Antibody variants against a bacterial hydrogenase expression/formation protein

The target is a bacterial hydrogenase expression/formation protein: MFPELVQQLITTHHYPLLGESDVSEFINKHPYSVLFFCNDAKLFPETLDVAVILPELMSAFNGRIVPAIISRDDDMKVQRNYGFTTWPSLVFFKEGGYLGTISKVRDWDEYLDEIQTLIMSKPTTPPIKIALSQN

The starting antibody Fv, numbered sequentially along its heavy (H:) and light (L:) chains, is: VH: EVQLVQSGAEVKKPGSSVKVSCKASGYTFTDDYIHWVRQAPGQGLEWIGEINFEFGIINYNQKFKDRATLTVDKSTSTAYMELSSLRSEDTAVYYCARNDPYISFYPVFDIWGQGTLVTVSS VL: DIQMTQSPSSVSASVGDRVTITCKASQGIGIWRAWYQQKPGKSPKLLIYAGDNLASGVPSRFSDSGSGTDFTLTISSLQPEDFATYFCQQTLFQPPTFGGGTKVEIK

Predicted structure:
Amino acid sequence: MFPELVQQLITTHHYPLLGESDVSEFINKHPYSVLFFCNDAKLFPETLDVAVILPELMSAFNGRIVPAIISRDDDMKVQRNYGFTTWPSLVFFKEGGYLGTISKVRDWDEYLDEIQTLIMSKPTTPPIKIALSQN
Amino acid sequence: EVQLVQSGAEVKKPGSSVKVSCKASGYTFTDDYIHWVRQAPGQGLEWIGEINFEFGIINYNQKFKDRATLTVDKSTSTAYMELSSLRSEDTAVYYCARNDPYISFYPVFDIWGQGTLVTVSS
Amino acid sequence: DIQMTQSPSSVSASVGDRVTITCKASQGIGIWRAWYQQKPGKSPKLLIYAGDNLASGVPSRFSDSGSGTDFTLTISSLQPEDFATYFCQQTLFQPPTFGGGTKVEIK
Repeated sequence: MFPELVQQLITTHHYPLLGESDVSEFINKHPYSVLFFCNDAKLFPETLDVAVILPELMSAFNGRIVPAIISRDDDMKVQRNYGFTTWPSLVFFKEGGYLGTISKVRDWDEYLDEIQTLIMSKPTTPPIKIALSQN
Repeated sequence: EVQLVQSGAEVKKPGSSVKVSCKASGYTFTDDYIHWVRQAPGQGLEWIGEINFEFGIINYNQKFKDRATLTVDKSTSTAYMELSSLRSEDTAVYYCARNDPYISFYPVFDIWGQGTLVTVSS
Repeated sequence: DIQMTQSPSSVSASVGDRVTITCKASQGIGIWRAWYQQKPGKSPKLLIYAGDNLASGVPSRFSDSGSGTDFTLTISSLQPEDFATYFCQQTLFQPPTFGGGTKVEIK
């Protein structure tokens, strides 16, 4: 069950709610996309701050980055593919490829700068695949 | 080969409207943005607005917001720009242009239509 | 709107010359700029975008350099096919805006 502020992203802003099986289709369908990983907002209260600012962030980039919410049931399954251990997290994609992760909360200017940097980046392999092959 | 083919030249009276078409050839419209840019004779380039073909997101230059209408027809792979309340200063060549978000997140125009001359005279 | 001041308005040059065209943005735009070539009676053609990325099929004699407010298109050795008008563009701020153009003419 999502907190009301996260639920509003789905009901008011019409952000898709994705399970594990939906992710590949979604990130390959859109030139740029972002997945929002909430986890439990009681454990990770900054989730509510990100839920409030996310629509404004999307508006700041003229709707060119398409957001989706990862289901609570699949959060841990999907998280393992991208190697982050901190919530909330925003995971960015270009052409279906991983760009990077912004975890916890940023100031507004920091979000704009970090997202612009990710937009400039080439898609890469998430760190976990590289780390596993080296160990 | 990817091409944008525009409708032919038009002569209009002040106060009337014009609708210019822009048809994609050699590809199917996807997440591309179609932009409209005009060039008055001997002048520079002026951006009118953009429309995302798949999602219909529209952004206008505020200068044109009250007079310009951008639309798309997915079934014919055609974008349209309509400009109303025409004045003599609207005489220009009107271009459609593609922005491919995979090439550049911010609008850069890698493919241009051939241009449509719109002449507004009494 | 971001003003793009382009200079010179025209230049006379010979084949083999180095030609530079300068553009100044009224605010910092980072690398979010582009250059276009336009020949008489033709639509613009993209040359360079997002700093110094060459568009497909554009020869390496074309380059971009400079800061987010003052930047330059350089043609290192002018060829006969390079006689045209050139425009800079900022892409970062909406509306995207263009410089006034530089006509490169045969001397």

All structures and changes in binding described here are computed predictions, unconfirmed by measurement.

The first design replaces P with V at position H:107, in CDR-H3, and ranks lower than the starting antibody, which remains the baseline. Neither can be placed reliably on the target, so contacts cannot explain the difference.

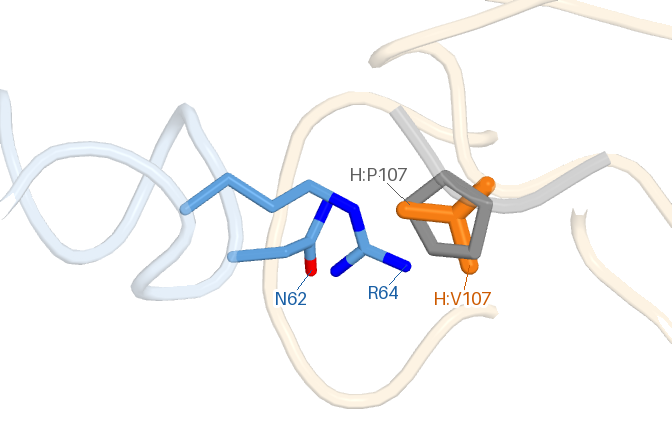
P to V at H:107 near target N62 and R64, with the old binder laid onto the new pose, the old side chain gray, the new one orange and target residues blue. In every panel, a dashed line is a polar contact in that particular model; the text goes by what most predictions agree on, which may be fewer bonds.

N to T at position H:99, also in CDR-H3, is predicted to weaken binding. Threonine trades an amide for a shorter, branched side chain with a hydroxyl, but both complexes are too uncertain to show what that changes. Asparagine stays.

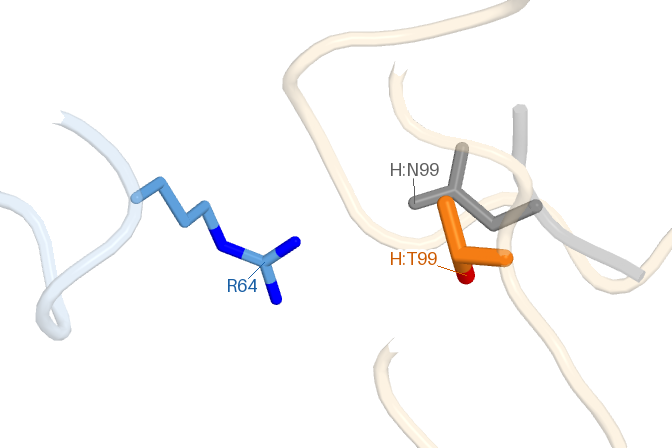
N to T at H:99, with target R64.

In CDR-L1, W to Y at position L:32 is predicted to impair binding and is set aside. The binding mode is unresolved with either aromatic ring, leaving the cause open.

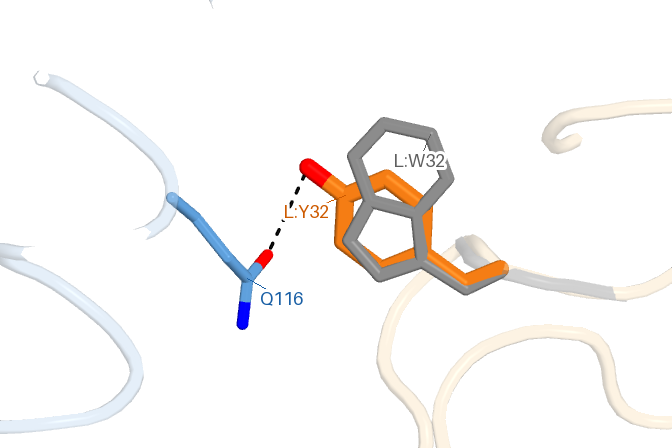
W to Y at L:32 near target Q116, with the old binder laid onto the new pose.

With P to L at position H:101, in CDR-H3, the antibody is predicted to bind far better. A well-defined complex now emerges, in which H:L101 lies against target P31, Y32 and R64. Leucine probably supplies a nonpolar surface that fits the two rings and the hydrocarbon part of the arginine. Removing proline may also free the loop backbone to take a suitable shape. This design becomes the baseline.

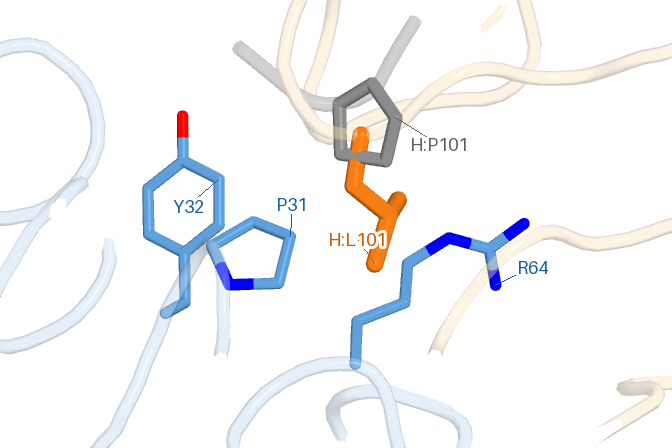
P to L at H:101, with target P31, Y32 and R64.

L to F at the same position, H:101, ranks far lower. The leucine's packing against target P31, Y32 and R64 gives way to an uncertain complex. Since both residues are hydrophobic, the site seems to select for size and shape, suiting a branched aliphatic group better than a broad, rigid ring. Leucine is kept.

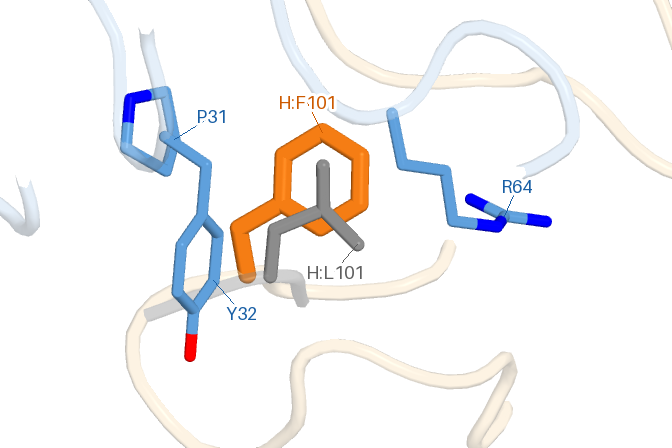
L to F at H:101, with target P31, Y32 and R64.

Next along the loop, Y to I at position H:102 is predicted to bind worse and is dropped. Both side chains rest on target P31 and E95, though the flat tyrosine ring may cover them better. Elsewhere, H:F55 loses its contact with target V66, but whether that contributes is unclear.

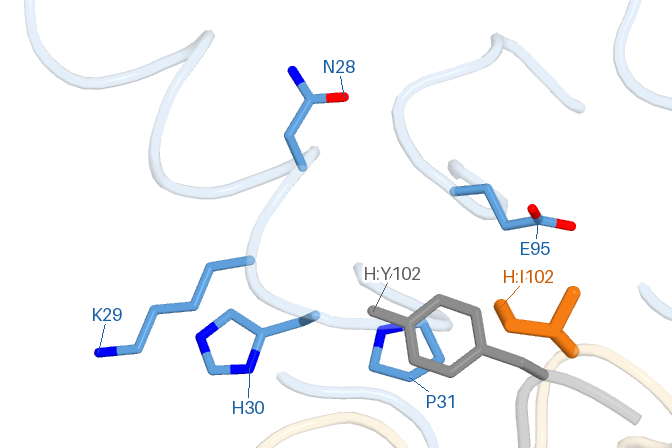
Y to I at H:102, with target N28, K29, H30, P31 and E95.

L to Y at position L:92, in CDR-L3, is predicted to be strongly deleterious. The baseline leucine only grazes target Q116, yet the tyrosine design has no dependable placement. So light a contact does not explain the loss, although the larger ring might crowd neighboring loops. The baseline stands.

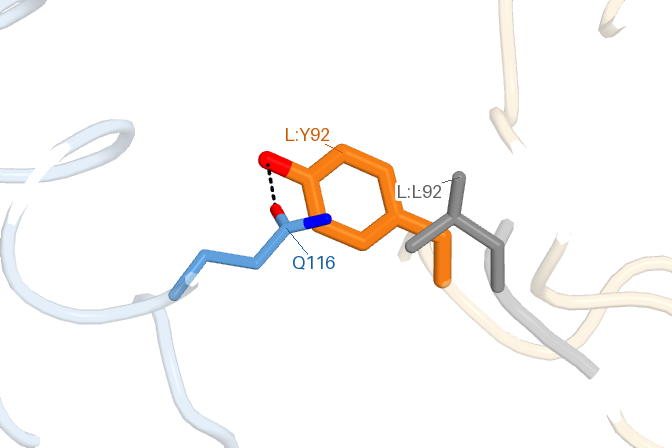
L to Y at L:92, with target Q116.

P to D at position H:107 ranks far below the baseline. Proline makes only marginal contact with target R64, and with aspartate the complex is poorly defined. A nearby arginine is evidently no guarantee that an acid will help. Proline, which restricts the backbone and may hold CDR-H3 in shape, is retained.

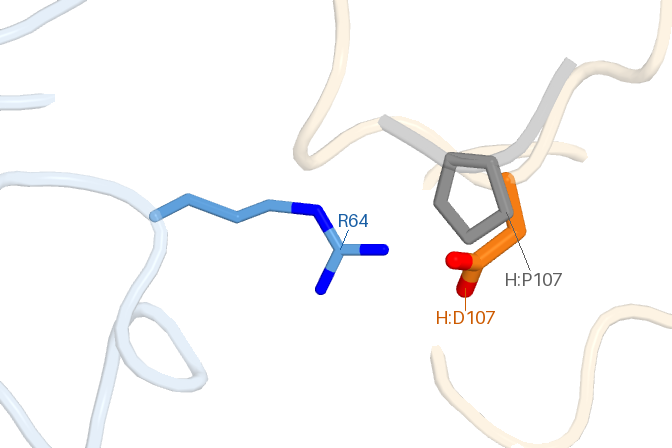
P to D at H:107 near target R64, overlaid on the baseline pose.

F to E at position H:105, in CDR-H3, is predicted to weaken binding greatly. The phenylalanine nestles among target Y32, F61, R64, I65 and I119, and also forms a backbone hydrogen bond with R64. The glutamate design cannot be positioned with confidence, plausibly because it removes the ring and brings a charge to a largely hydrophobic patch, where shedding water is costly. Phenylalanine stays.

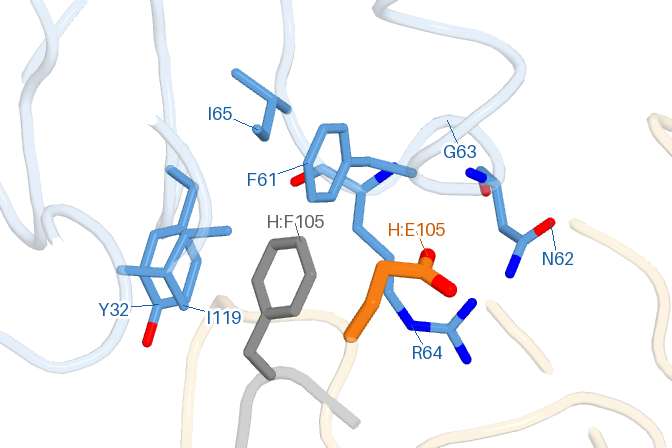
F to E at H:105 on the baseline pose, with target Y32, F61, N62, G63, R64, I65 and I119.

The neighboring replacement, Y to R at position H:106, ranks far lower and is discarded. Tyrosine just brushes target F61 and Q116, while arginine leaves the binding mode unsettled. These contacts say little about so large an effect. The ring may support the loop, or a positive charge may be unwelcome near target R64.

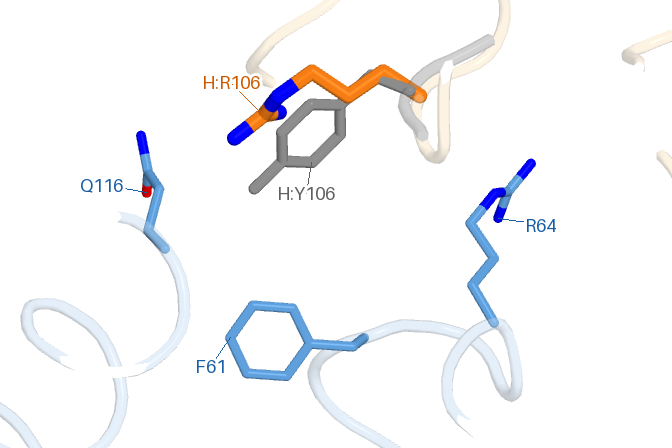
Y to R at H:106 on the baseline pose, with target F61, R64 and Q116.

In CDR-H2, N to D at position H:59 is predicted to impair binding severely. Asparagine scarcely reaches target N62, and aspartate yields no reliable complex. The two are almost identical in shape, which points to the added charge or the lost hydrogen-bond donor as the cause. The baseline is unchanged.

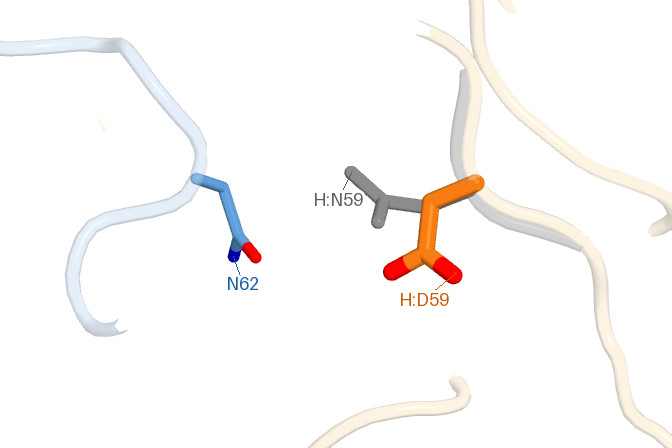
N to D at H:59 near target N62, overlaid on the baseline pose.

A design with P to W at position H:107 is predicted to bind far worse. Proline's glancing contact with target R64 gives way to an unresolved interface. Branched, acidic and aromatic replacements have all ranked lower here, suggesting that proline matters for loop conformation more than for direct contact. It is kept.

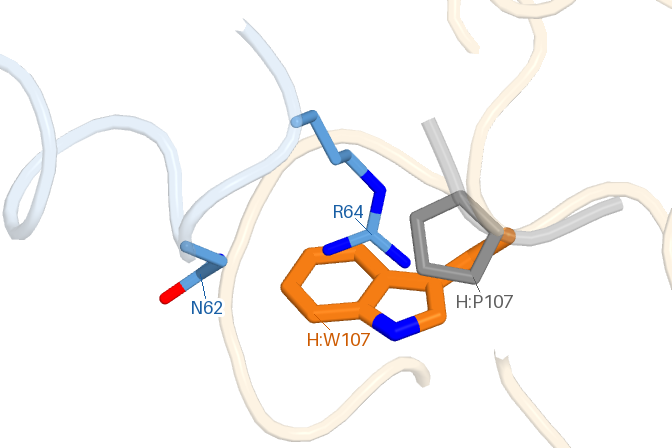
P to W at H:107 on the baseline pose, with target N62 and R64.

E to Y at position H:50, in CDR-H2, is predicted to be highly deleterious. The glutamate forms a salt bridge with target R64, whereas the tyrosine design finds no convincing orientation. A bulky neutral ring cannot balance the arginine's charge, which probably matters all the more with nonpolar side chains packed around it. Glutamate remains.

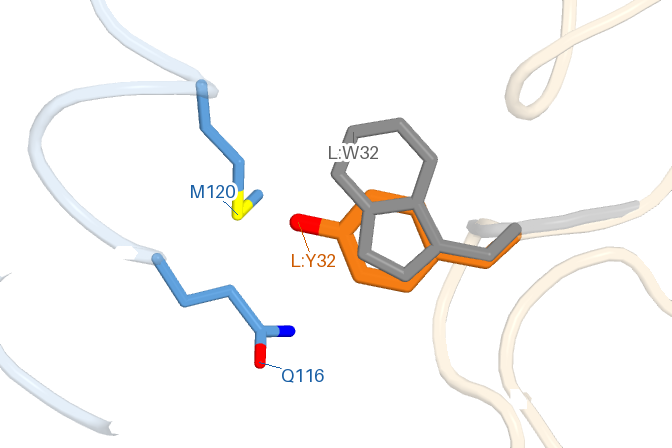
W to Y at L:32 on the baseline pose, with target Q116 and M120.

That glutamate design follows, in order of testing, a second attempt at W to Y at position L:32, this time with H:L101 present, which ranks far lower than the baseline. Tryptophan lies against target M120, while the tyrosine complex is ill defined. Tyrosine's polar hydroxyl or ring geometry may suit the methionine poorly. Tryptophan is carried forward.

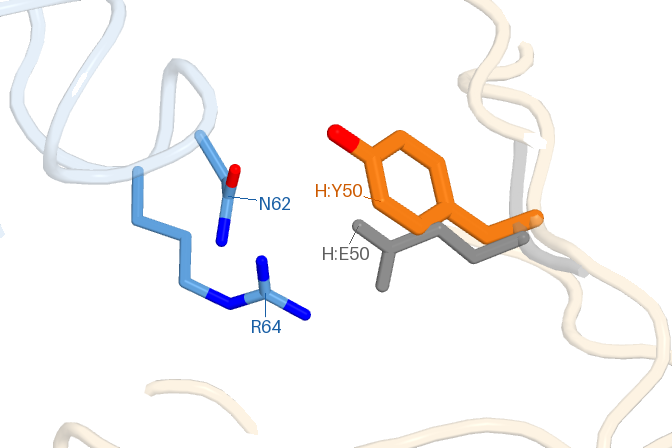
E to Y at H:50 on the baseline pose, with target N62 and R64.

Y to F at position H:33, in CDR-H1, is predicted to improve binding. Tyrosine packs against target R64 and hydrogen-bonds to the backbone of target N62, and phenylalanine keeps only the packing. The lost bond may not have repaid the cost of stripping water from the hydroxyl, or it may have held the ring in a less favorable position. This design becomes the baseline.

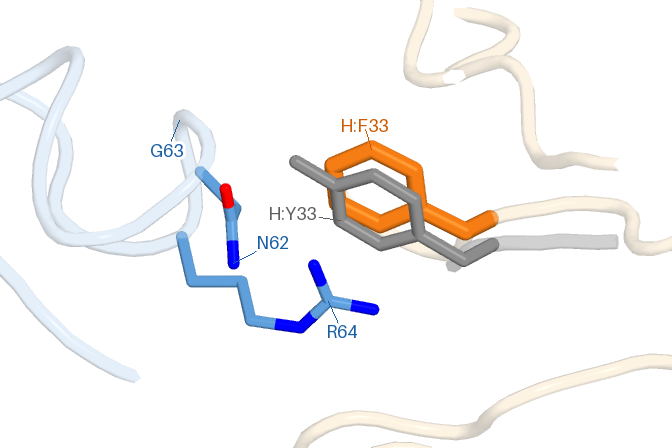
Y to F at H:33, with target N62, G63 and R64.

W to L at position L:32 ranks higher and is adopted. Both residues touch target M120, so the partner is unchanged. With leucine above tryptophan and tyrosine below it, size alone cannot be the rule. A compact, wholly nonpolar side chain may simply fit better against this helical methionine.

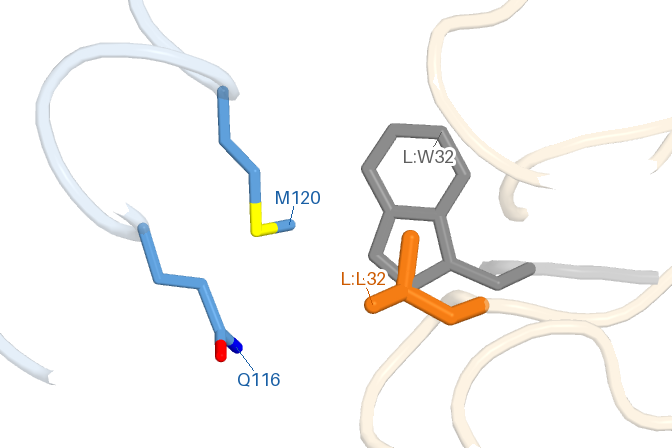
W to L at L:32, with target Q116 and M120.

D to S at position H:31, in CDR-H1, and F to S at position H:55, in CDR-H2, are together predicted to strengthen binding, and both are kept. H:S31 still rests on target P31 but lacks the aspartate's hydrogen bond to target H30. H:S55 gives up the phenylalanine's packing against target V66 and has no persistent partner. Lost contacts do not explain a gain, and neither replacement can be credited alone.

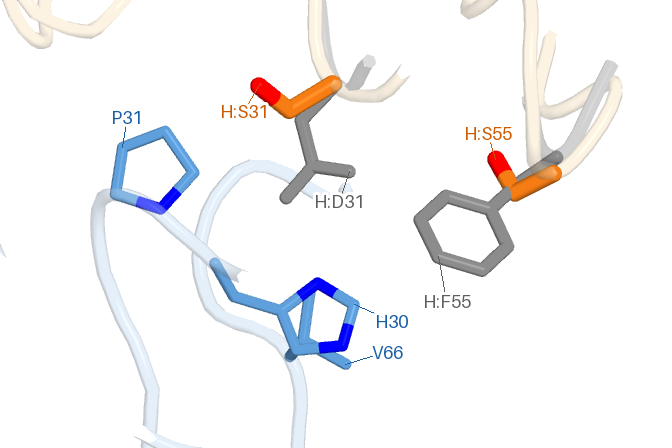
D to S at H:31 and F to S at H:55, with target H30, P31 and V66.

The best design overall carries H:S31, H:F33, H:S55, H:L101 and L:L32. It ranks far higher than the start and has a confidently modelled interface. Its sequence is: VH: EVQLVQSGAEVKKPGSSVKVSCKASGYTFTSDFIHWVRQAPGQGLEWIGEINFESGIINYNQKFKDRATLTVDKSTSTAYMELSSLRSEDTAVYYCARNDLYISFYPVFDIWGQGTLVTVSS VL: DIQMTQSPSSVSASVGDRVTITCKASQGIGILRAWYQQKPGKSPKLLIYAGDNLASGVPSRFSDSGSGTDFTLTISSLQPEDFATYFCQQTLFQPPTFGGGTKVEIK

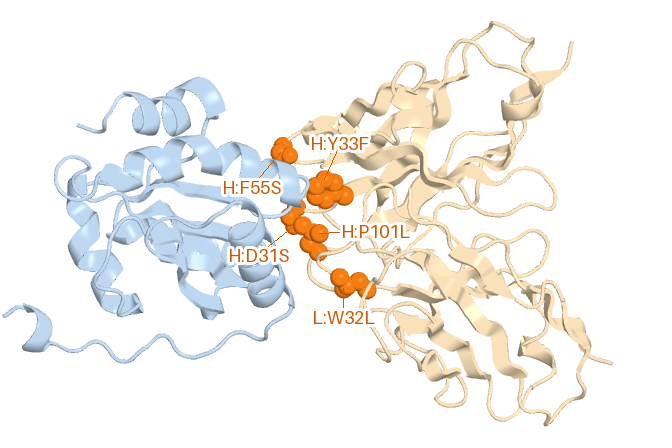
The whole final complex, with the target pale blue, the antibody pale orange and side chains that differ from the start as orange spheres.

The predictions favor a binder that surrounds target R64 with both polar and nonpolar partners. An acid at H:50 makes the salt bridge and an asparagine at H:99 adds a hydrogen bond, while H:F33, H:L101 and H:F105 pack against the arginine. H:105 suits a hydrophobic ring, which also reaches target Y32, F61, I65 and I119. Target P31 is covered by leucine at H:101, tyrosine at H:102 and serine at H:31, and H:I57 lies against target G63. On the light chain, aliphatic side chains at L:31 and L:32 meet target M120.

The predictions disfavor proline or phenylalanine at H:101, threonine at H:99, isoleucine at H:102, and tyrosine at H:50, L:32 or L:92. They also argue against acids at H:59, H:105 or H:107 and arginine at H:106. Residues with little direct contact, H:P107 above all, are best left in place, whereas the hydrogen bonds to target H30 and N62 and the packing against target V66 appear dispensable.